Student: What does the starting design look like, and how does it sit? It is a nanobody against a DUF2158 domain-containing protein from Bradyrhizobium.

Target: MELKAGDIVMLKSGGQPLTVANVKGDDVICLWMGVEGDLFRETLPLAVLERLEEVDEDDDDEDDEDEE

Starting nanobody: QLQLVESGGGLVQPGGSLRLSCEASGFTFPPLQMYWYRQAPGKQRELVAFIFVNGYAYYADSVKGRFTISRDNAKNTVYLQMNSLRPEDTAIYYCVTVEISGYRYRRYWGKGTPVTVSS

Structure prediction before any mutation:
């Protein structure tokens, strides 16, 4: 997985989305805003992160009650 | 109709200044995060700056100290004040936001506003 500034990620353990600010090797600088509006900044290992799935406009219909 | 409309681009000499604006419309709440990206001819898009809904901002190293991002939540508008412009700042500048739902997100791009810095 290759990350760059602006990517949206999440800890593999879950939690809220994080914004990648910078990547230096396996060190990923992540920013997010807490529920009370506090800014958090952490450098996290690449290995503990996963990219959130970006959806296209057409994917908004994927909640259809479809038959598999 | 979710839309992002940029304005304020143009031609400017090195050392000059420009102020970009981006009006966001159709969103239920002020966007949590607003971004400026840029893409120079023949280059990949790169993040320039972003700002959270509460006003905290982050800048790419290449623009830190010269550019200032700000927002007016009452108008759903984000600004990029660009000072001390250099020829390498020449690019199309895009306003961007994201809408996050669960483990998925959607990215919205404006049409872009061209900036040319030339002597």
């Amino acid at each position: 997985m290759e990350l760059k500034a602006g990517d949206i990620v999440m800890l593999k353990s879950g939690g809220q989305p994080l914004t990648v600010a910078n990547v230096k090797g396996d060190d990923v600088i992540c920013l997010w805003m807490g529920v009370e509006g506090d800014l958090f900044r952490e450098t996290l290992p690449l290995a503990v992160l996963e990219r959130l799935e970006e959806v296209d406009e057409d994917d908004d219909d994927e909640d259809d009650e479809d038959e598999e | 109709q979710l839309q992002l409309v940029e304005s304020g681009g143009g031609l400017v000499q090195p050392g000059g200044s420009l102020r970009l604006s981006c009006e966001a419309s159709g969103f239920t709440f002020p966007p949590l995060q607003m971004y400026w990206y840029r893409q120079a001819p023949g280059k990949q898009r790169e993040l320039v700056a972003f700002i959270f809904v509460n006003g905290y901002a982050y800048y790419a190293d290449s623009v830190k100290g010269r550019f200032t991002i700000s927002r007016d939540n009452a108008k759903n508008t984000v600004y990029l004040q660009m000072n001390s412009l250099r020829p390498e700042d020449t690019a199309i500048y895009y306003c961007v936001t994201v809408e996050i739902s669960g483990y998925r997100y959607r990215r919205y791009w404006g049409k872009g506003t061209p900036v040319t810095v030339s002597s």

Tutor: The structures and binding outcomes here are all predictions, with no measurements behind them. Numbering is sequential along each chain, with no antibody scheme.

The nanobody grips neighbouring patches. In CDR2, Phe50, Phe52, Tyr56 and Tyr58 cover a largely nonpolar strand surface including target Thr19, Ala21, Leu31, Met33 and Leu39. In CDR3, Tyr103 and Tyr105 pair their backbones with the target's Glu53 to Val55 stretch, while their side chains and that of Ile100 rest against target Ile8, Met10, Pro17 and Leu52. This is our first template, meaning the best design so far, from which each mutant is made.

Student: What happens with I100V and Y105L?

Tutor: The pair is predicted to be tolerated, without gain, so the template stays. In CDR3, Val100 keeps target Pro17 and adds Leu52. Leu105 loses tyrosine's hydrogen bond to target Glu54 but preserves the backbone pairing and the packing against Ile8 and Leu52.

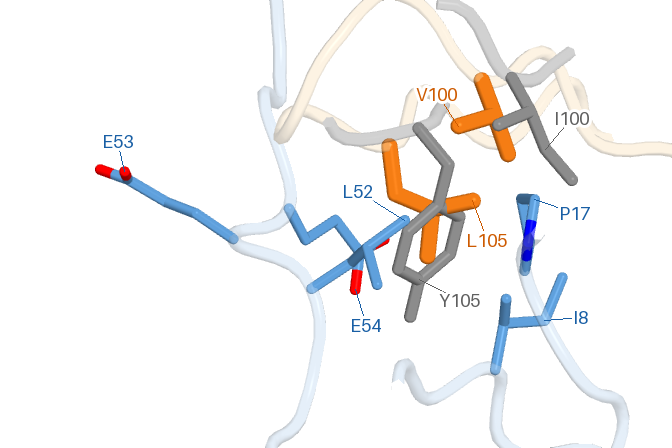
Y105L and I100V are shown with old side chains in gray and new ones in orange, beside target Ile8, Pro17, Leu52 and Glu54 in blue. Each close-up shows one of several predicted models, with close polar atoms joined by dashes; only those that persist from model to model count as bonds in the text.

Student: And L32E, Q33L, Y103R and Y105L together?

Tutor: These are expected to enhance affinity, and the mutant becomes the template. Arg103 keeps tyrosine's contact with target Met10 and adds a salt bridge to Glu50, while Leu105 sits against target Ile8 and Leu52. In CDR1, Leu33 replaces a hydrogen bond to target Thr19 with packing, and Glu32 still touches target Met33. The charge pairing may help, but no substitution is isolated.

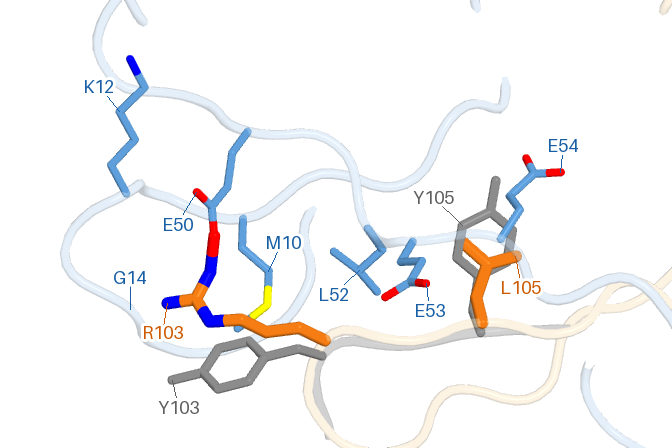
Y105L and Y103R appear with target Met10, Glu50, Leu52 and Glu54.

Student: What about V53I?

Tutor: Computed binding holds steady, and valine stays. This CDR2 residue only grazes target Met33, and isoleucine finds no lasting contact, suggesting a peripheral position.

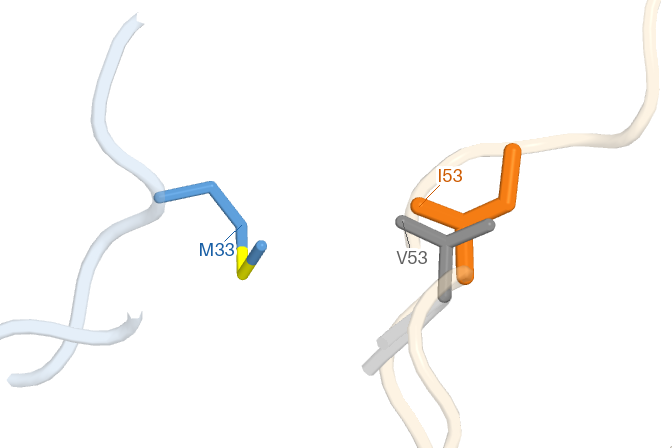
V53I is shown beside target Met33.

Student: How do R103I and R104Y fare?

Tutor: They are predicted to be tolerated but are not kept. Ile103 gives up target Met10 and the Glu50 salt bridge, retaining its backbone bond to Glu53. Tyr104 touches target Glu53 as well as Val55, which may compensate. The salt bridge appears dispensable in this combination.

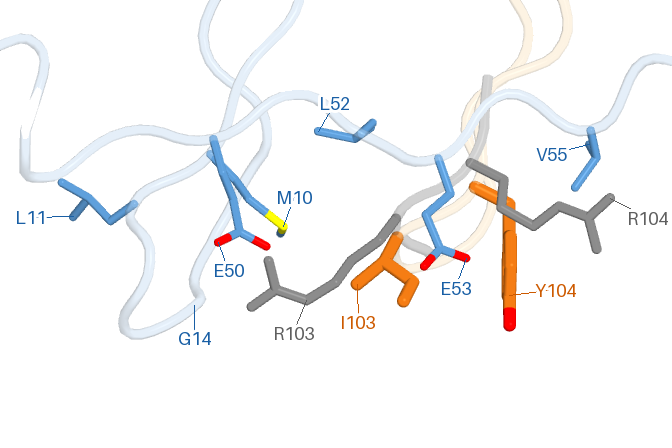
R103I and R104Y appear with target Met10, Glu50, Glu53 and Val55.

Student: What do F50L and F52S do in CDR2?

Tutor: Affinity is expected to stay about level, so both phenylalanines remain. Leu50 holds target Leu31 and trades Gly6 and Thr19 for Leu39. Ser52 keeps only target Met33 from the ring's packing but hydrogen-bonds to the Gly37 backbone. Binder Tyr35 shifts to target Thr19, and binder Tyr37 bonds to target Gly6, perhaps offsetting the losses.

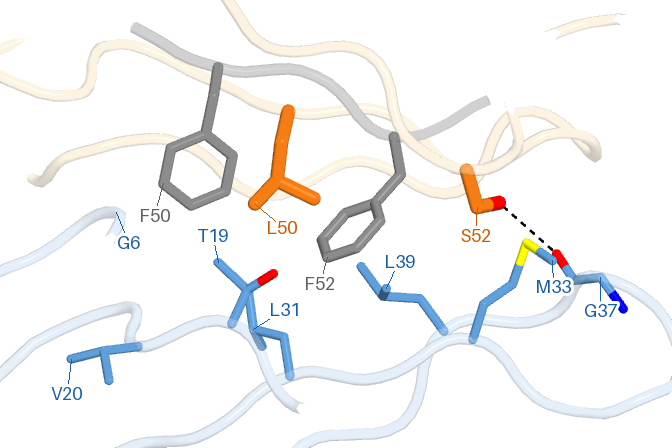
F52S and F50L are shown with target Thr19, Leu31, Met33, Gly37 and Leu39.

Student: And R103N with L105N?

Tutor: Computed binding goes down, and the template stands. Asn103 loses the salt bridge to target Glu50 and the backbone bond to Glu53. Asn105 keeps its backbone pairing but no longer packs against target Ile8 and Leu52. Small polar amides probably cover this nonpolar patch poorly, despite a new hydrogen bond to the target's Leu52 backbone.

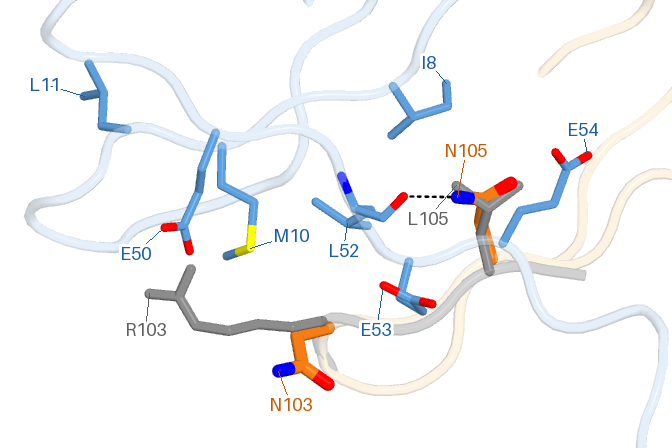
L105N and R103N appear with target Ile8, Met10, Glu50 and Leu52.

Student: What comes of Y35L and R107Y?

Tutor: The pair is predicted to be advantageous and is carried forward. In CDR1, Leu35 drops tyrosine's hydrogen bond to target Gly6, which the binder's framework Leu47 now touches. In CDR3, Tyr107 lies against target Glu54, where arginine made a salt bridge. Losing polar bonds does not obviously explain a gain, and neither substitution can be credited alone.

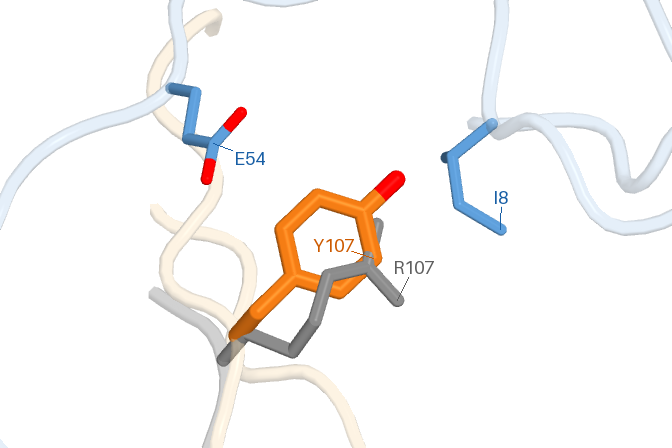
R107Y is shown with target Ile8 and Glu54.

Student: What about F50S?

Tutor: It is expected to reduce affinity sharply, so Phe50 stays. The ring covers target Thr19 and Leu31, whereas serine makes no stable contact. Since leucine is tolerated here alongside F52S, the need is probably for hydrophobic bulk, aromatic or not.

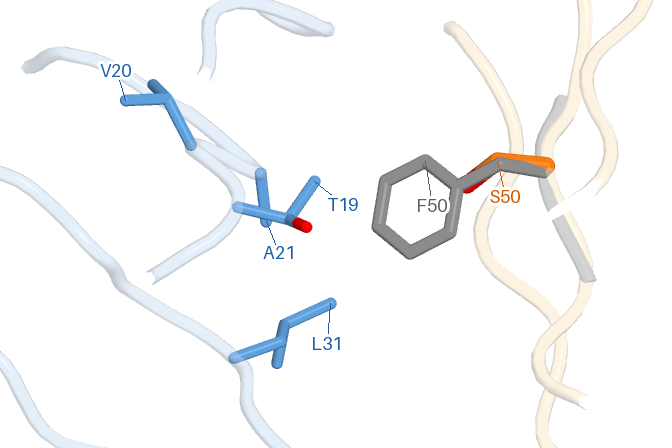
F50S appears with target Thr19, Val20, Ala21 and Leu31.

Student: And Y107K?

Tutor: Computed binding is essentially unchanged, and tyrosine is retained. Lysine leans on target Glu54 just as the ring does, so an aromatic seems unnecessary. Binder Arg103 loses its backbone bond to target Glu53 without evident cost.

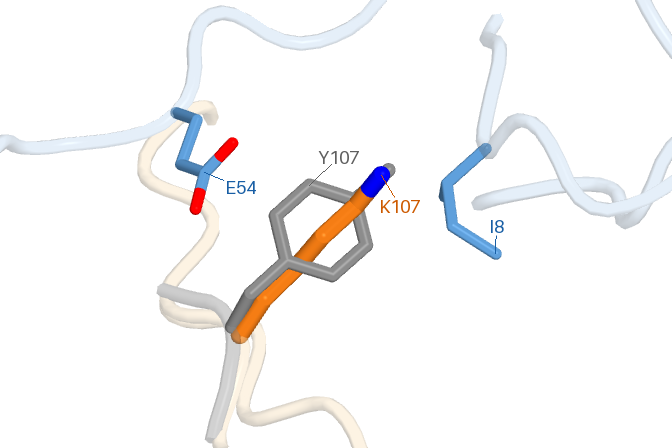
Y107K is shown beside target Ile8 and Glu54.

Student: How does I100M fare?

Tutor: This substitution is predicted to be damaging and is dropped. Methionine touches target Pro17 and Leu52 as isoleucine does, while binder Arg103 loses its backbone bond to target Glu53. That bond also disappears with Y107K, so it cannot be the whole explanation. Isoleucine's branching near the backbone may brace CDR3 better.

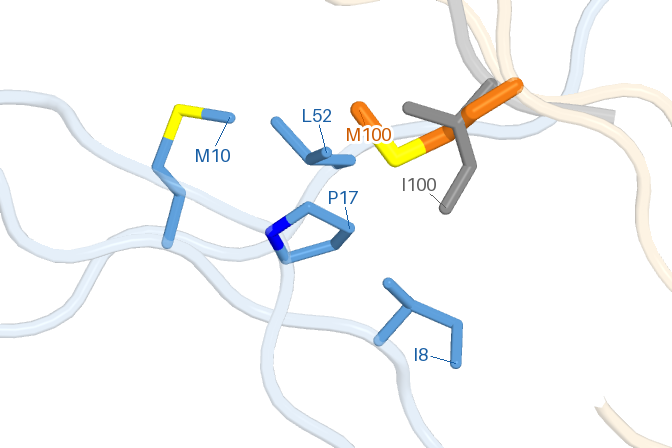
I100M appears with target Ile8, Met10, Pro17 and Leu52.

Student: What does L105F do?

Tutor: Computed binding goes down, so leucine stays. Phenylalanine keeps the backbone pairing and target Ile8 and Leu52, and also reaches Glu53 and Glu54. However, binder Ile100 loses touch with target Leu52. The larger ring may crowd its neighbour off their shared patch.

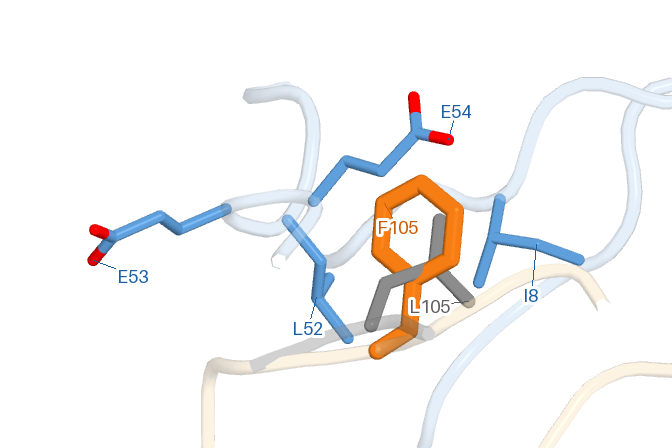
L105F is shown with target Ile8, Leu52, Glu53 and Glu54.

Student: And the mutant with E32M, E99K, S101K and R104I?

Tutor: It is predicted to be tolerated, leaving the template as it is. Met32 packs against target Met33 and Glu68, and Ile104 keeps target Val55 while adding Glu53. Lys99 merely brushes target Asp64 and Asp66, and position 101 still has no steady partner. Extra positive charge brings no evident benefit, perhaps because the target's acidic tail is mobile.

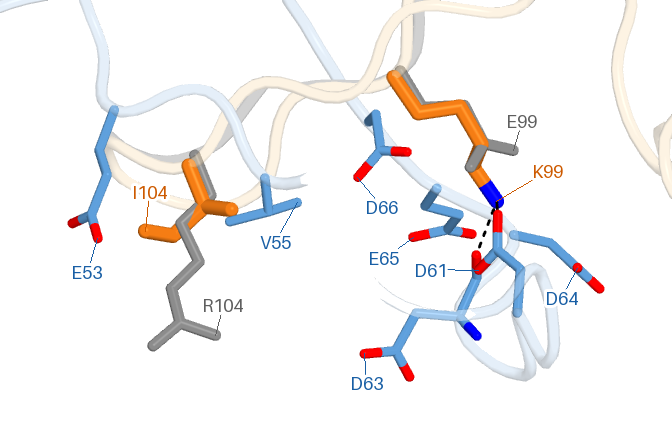
R104I and E99K appear with target Glu53, Val55, Asp64 and Asp66.

Student: What happens with R103E and L105Y?

Tutor: Computed binding falls steeply, and neither is kept. Glu103 still touches target Met10 but loses the Glu50 salt bridge, plausibly replacing attraction with repulsion. Tyr105 loses target Ile8, and both positions lose their backbone bonds to target Glu53. The starting design accommodates Tyr105, which makes the charge reversal suspect, though the effects are not separated.

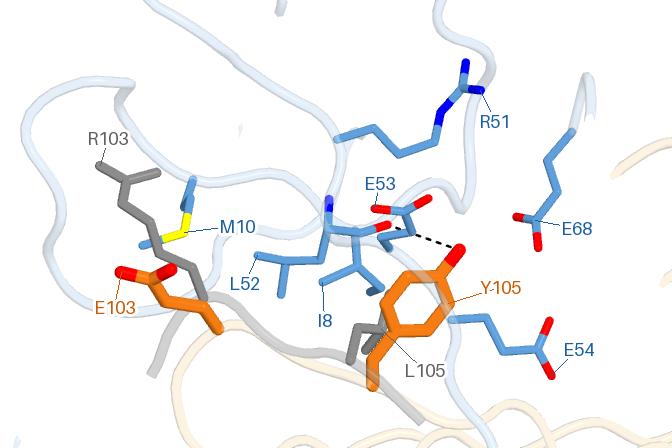
L105Y and R103E are shown with target Ile8, Met10, Leu52 and Glu53.

Student: What about I100L?

Tutor: It is expected to reduce affinity, so Ile100 remains. Leucine still reaches target Pro17 and Leu52, but binder Arg103 loses target Met10 and its backbone bond to Glu53. Like methionine, leucine lacks the beta branch that isoleucine shares with the tolerated valine, so shape seems to matter beyond hydrophobicity.

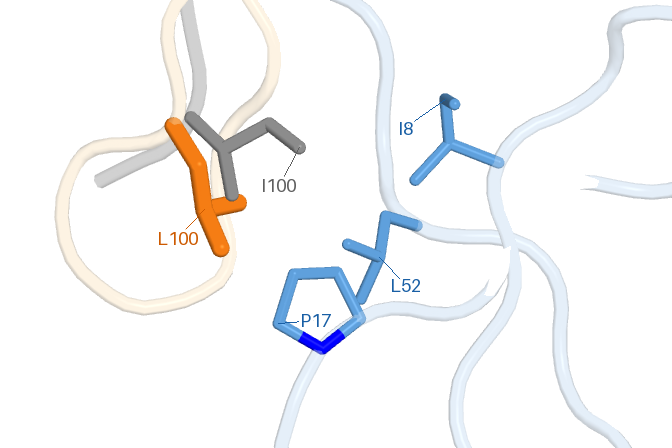
I100L appears with target Ile8, Pro17 and Leu52.

Student: And R103A with R106W?

Tutor: Together they are predicted to be damaging, and the template is unchanged. Ala103 forfeits target Met10, the Glu50 salt bridge and the Glu53 backbone bond. Trp106 keeps target Val55 but loses Glu57 and the hydrogen bond to the Asp56 backbone. Removing either arginine beside this acidic surface could contribute.

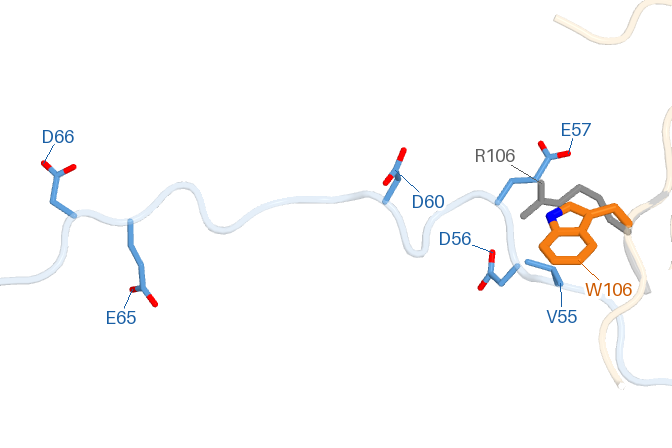
R106W is shown with target Val55, Asp56 and Glu57.

Student: How does Y58V fare?

Tutor: Computed binding goes up, and this mutant becomes the template. In CDR2, Val58 keeps contact with target Ala21 but gives up the hydrogen bond to its backbone and the packing against Leu31. Binder Tyr56 now reaches target Leu31, and binder Phe50 reaches target Gly6. A smaller residue may let its neighbours settle, although binder Phe52 and Asn54 lose contacts, so the cause is uncertain.

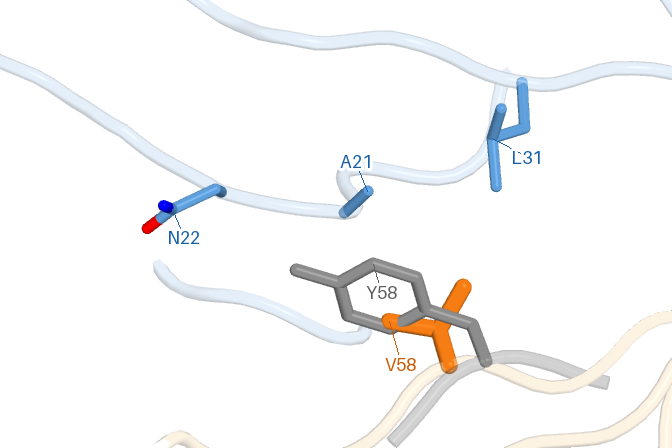
Y58V appears with target Ala21, Asn22 and Leu31.

Student: What do V58I and L105I do?

Tutor: Little change in affinity is expected, and they are not adopted. Ile58 adds target Leu31 to Ala21. Ile105 preserves leucine's packing and backbone pairing and adds target Glu54. Both sites seem to accept a similar aliphatic residue without profiting from the added contacts.

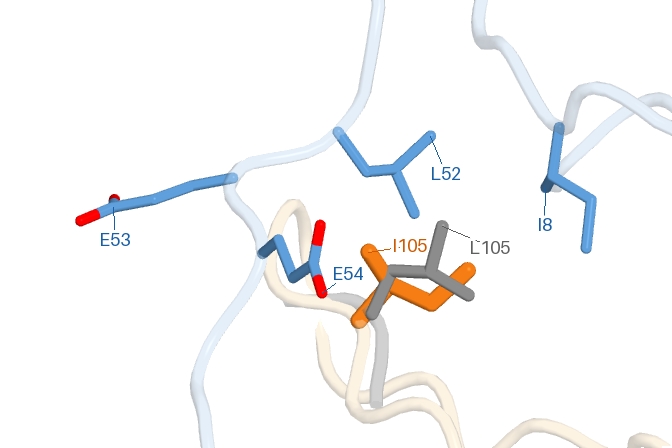
L105I is shown with target Ile8, Leu52, Glu53 and Glu54.

Student: And Y56V, I100W, R103W and Y107N?

Tutor: This mutant is predicted to be severely damaging and is set aside. It has no reliable modelled placement, so its contacts cannot be read. In the template, Tyr56 covers target Leu31 and Leu39, Tyr107 meets target Glu54, and Ile100 and Arg103 sit by target Pro17 and Met10. Tryptophans may overfill that last patch, but this is conjecture.

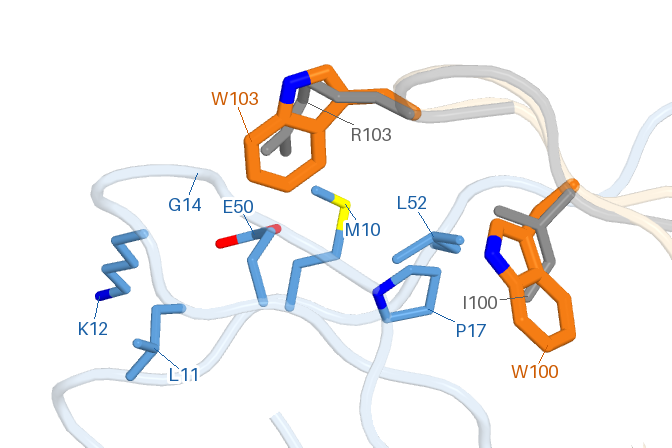
R103W and I100W appear with target Met10, Pro17, Glu50 and Leu52.

Student: What about E32L, V53I, L105I and Y107R?

Tutor: They are expected to reduce affinity, so the template stands. Leu32 and Ile53 still touch target Met33, Ile105 keeps leucine's contacts, and Arg107 adds a salt bridge to target Glu54. These contacts do not explain the decline.

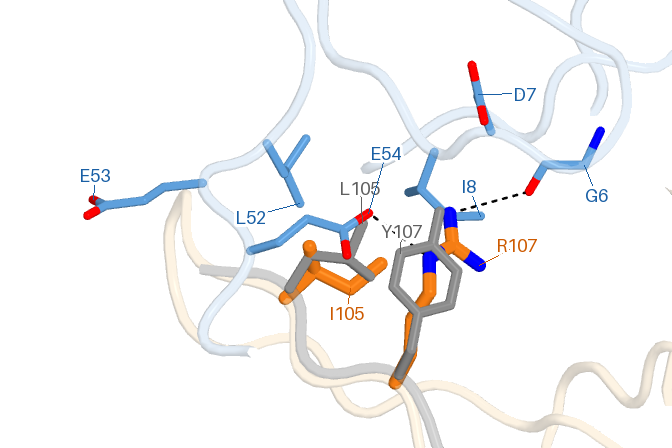
L105I and Y107R are shown with target Ile8, Leu52 and Glu54.

Student: Which design is best overall?

Tutor: The template carrying L32E, Q33L, Y35L, Y58V, Y103R, Y105L and R107Y. Its computed binding is far better than the starting design's, with moderate confidence in the modelled interface.

Final nanobody: QLQLVESGGGLVQPGGSLRLSCEASGFTFPPELMLWYRQAPGKQRELVAFIFVNGYAVYADSVKGRFTISRDNAKNTVYLQMNSLRPEDTAIYYCVTVEISGRRLRYYWGKGTPVTVSS

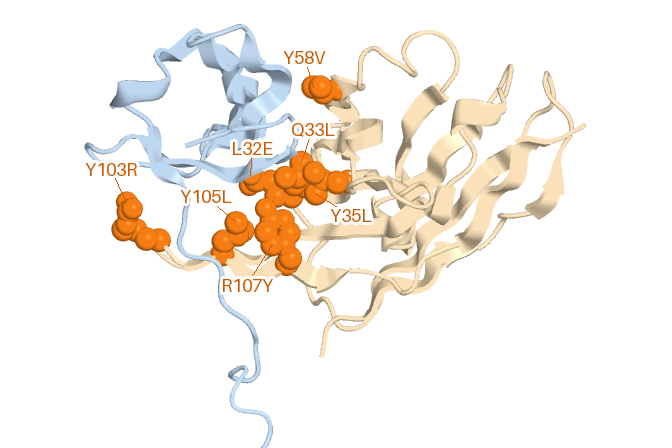
The whole final complex shows the target in pale blue and the binder in pale orange, with side chains that differ from the start as orange spheres.

Student: So what does this target want from a binder?

Tutor: The predictions favor hydrophobic cover on its strands and a CDR3 backbone paired with its Glu53 to Val55 stretch. In CDR2, that means a bulky nonpolar residue at 50 over target Thr19 and Leu31, supported by Phe52 and Tyr56, and a compact aliphatic at 58 against target Ala21.

In CDR3, they favor a beta-branched residue at 100 against target Pro17 and Leu52, and leucine, or possibly isoleucine, at 105 against target Ile8 and Leu52. Arginine suits 103, beside target Glu50, and 106, beside the acidic tail, though that evidence comes from combined substitutions.

They argue against serine at binder position 50, methionine or leucine at 100, phenylalanine at 105, and probably small or acidic residues at 103. Despite the target's acidity, simply adding positive charge or salt bridges is not expected to enhance affinity reliably.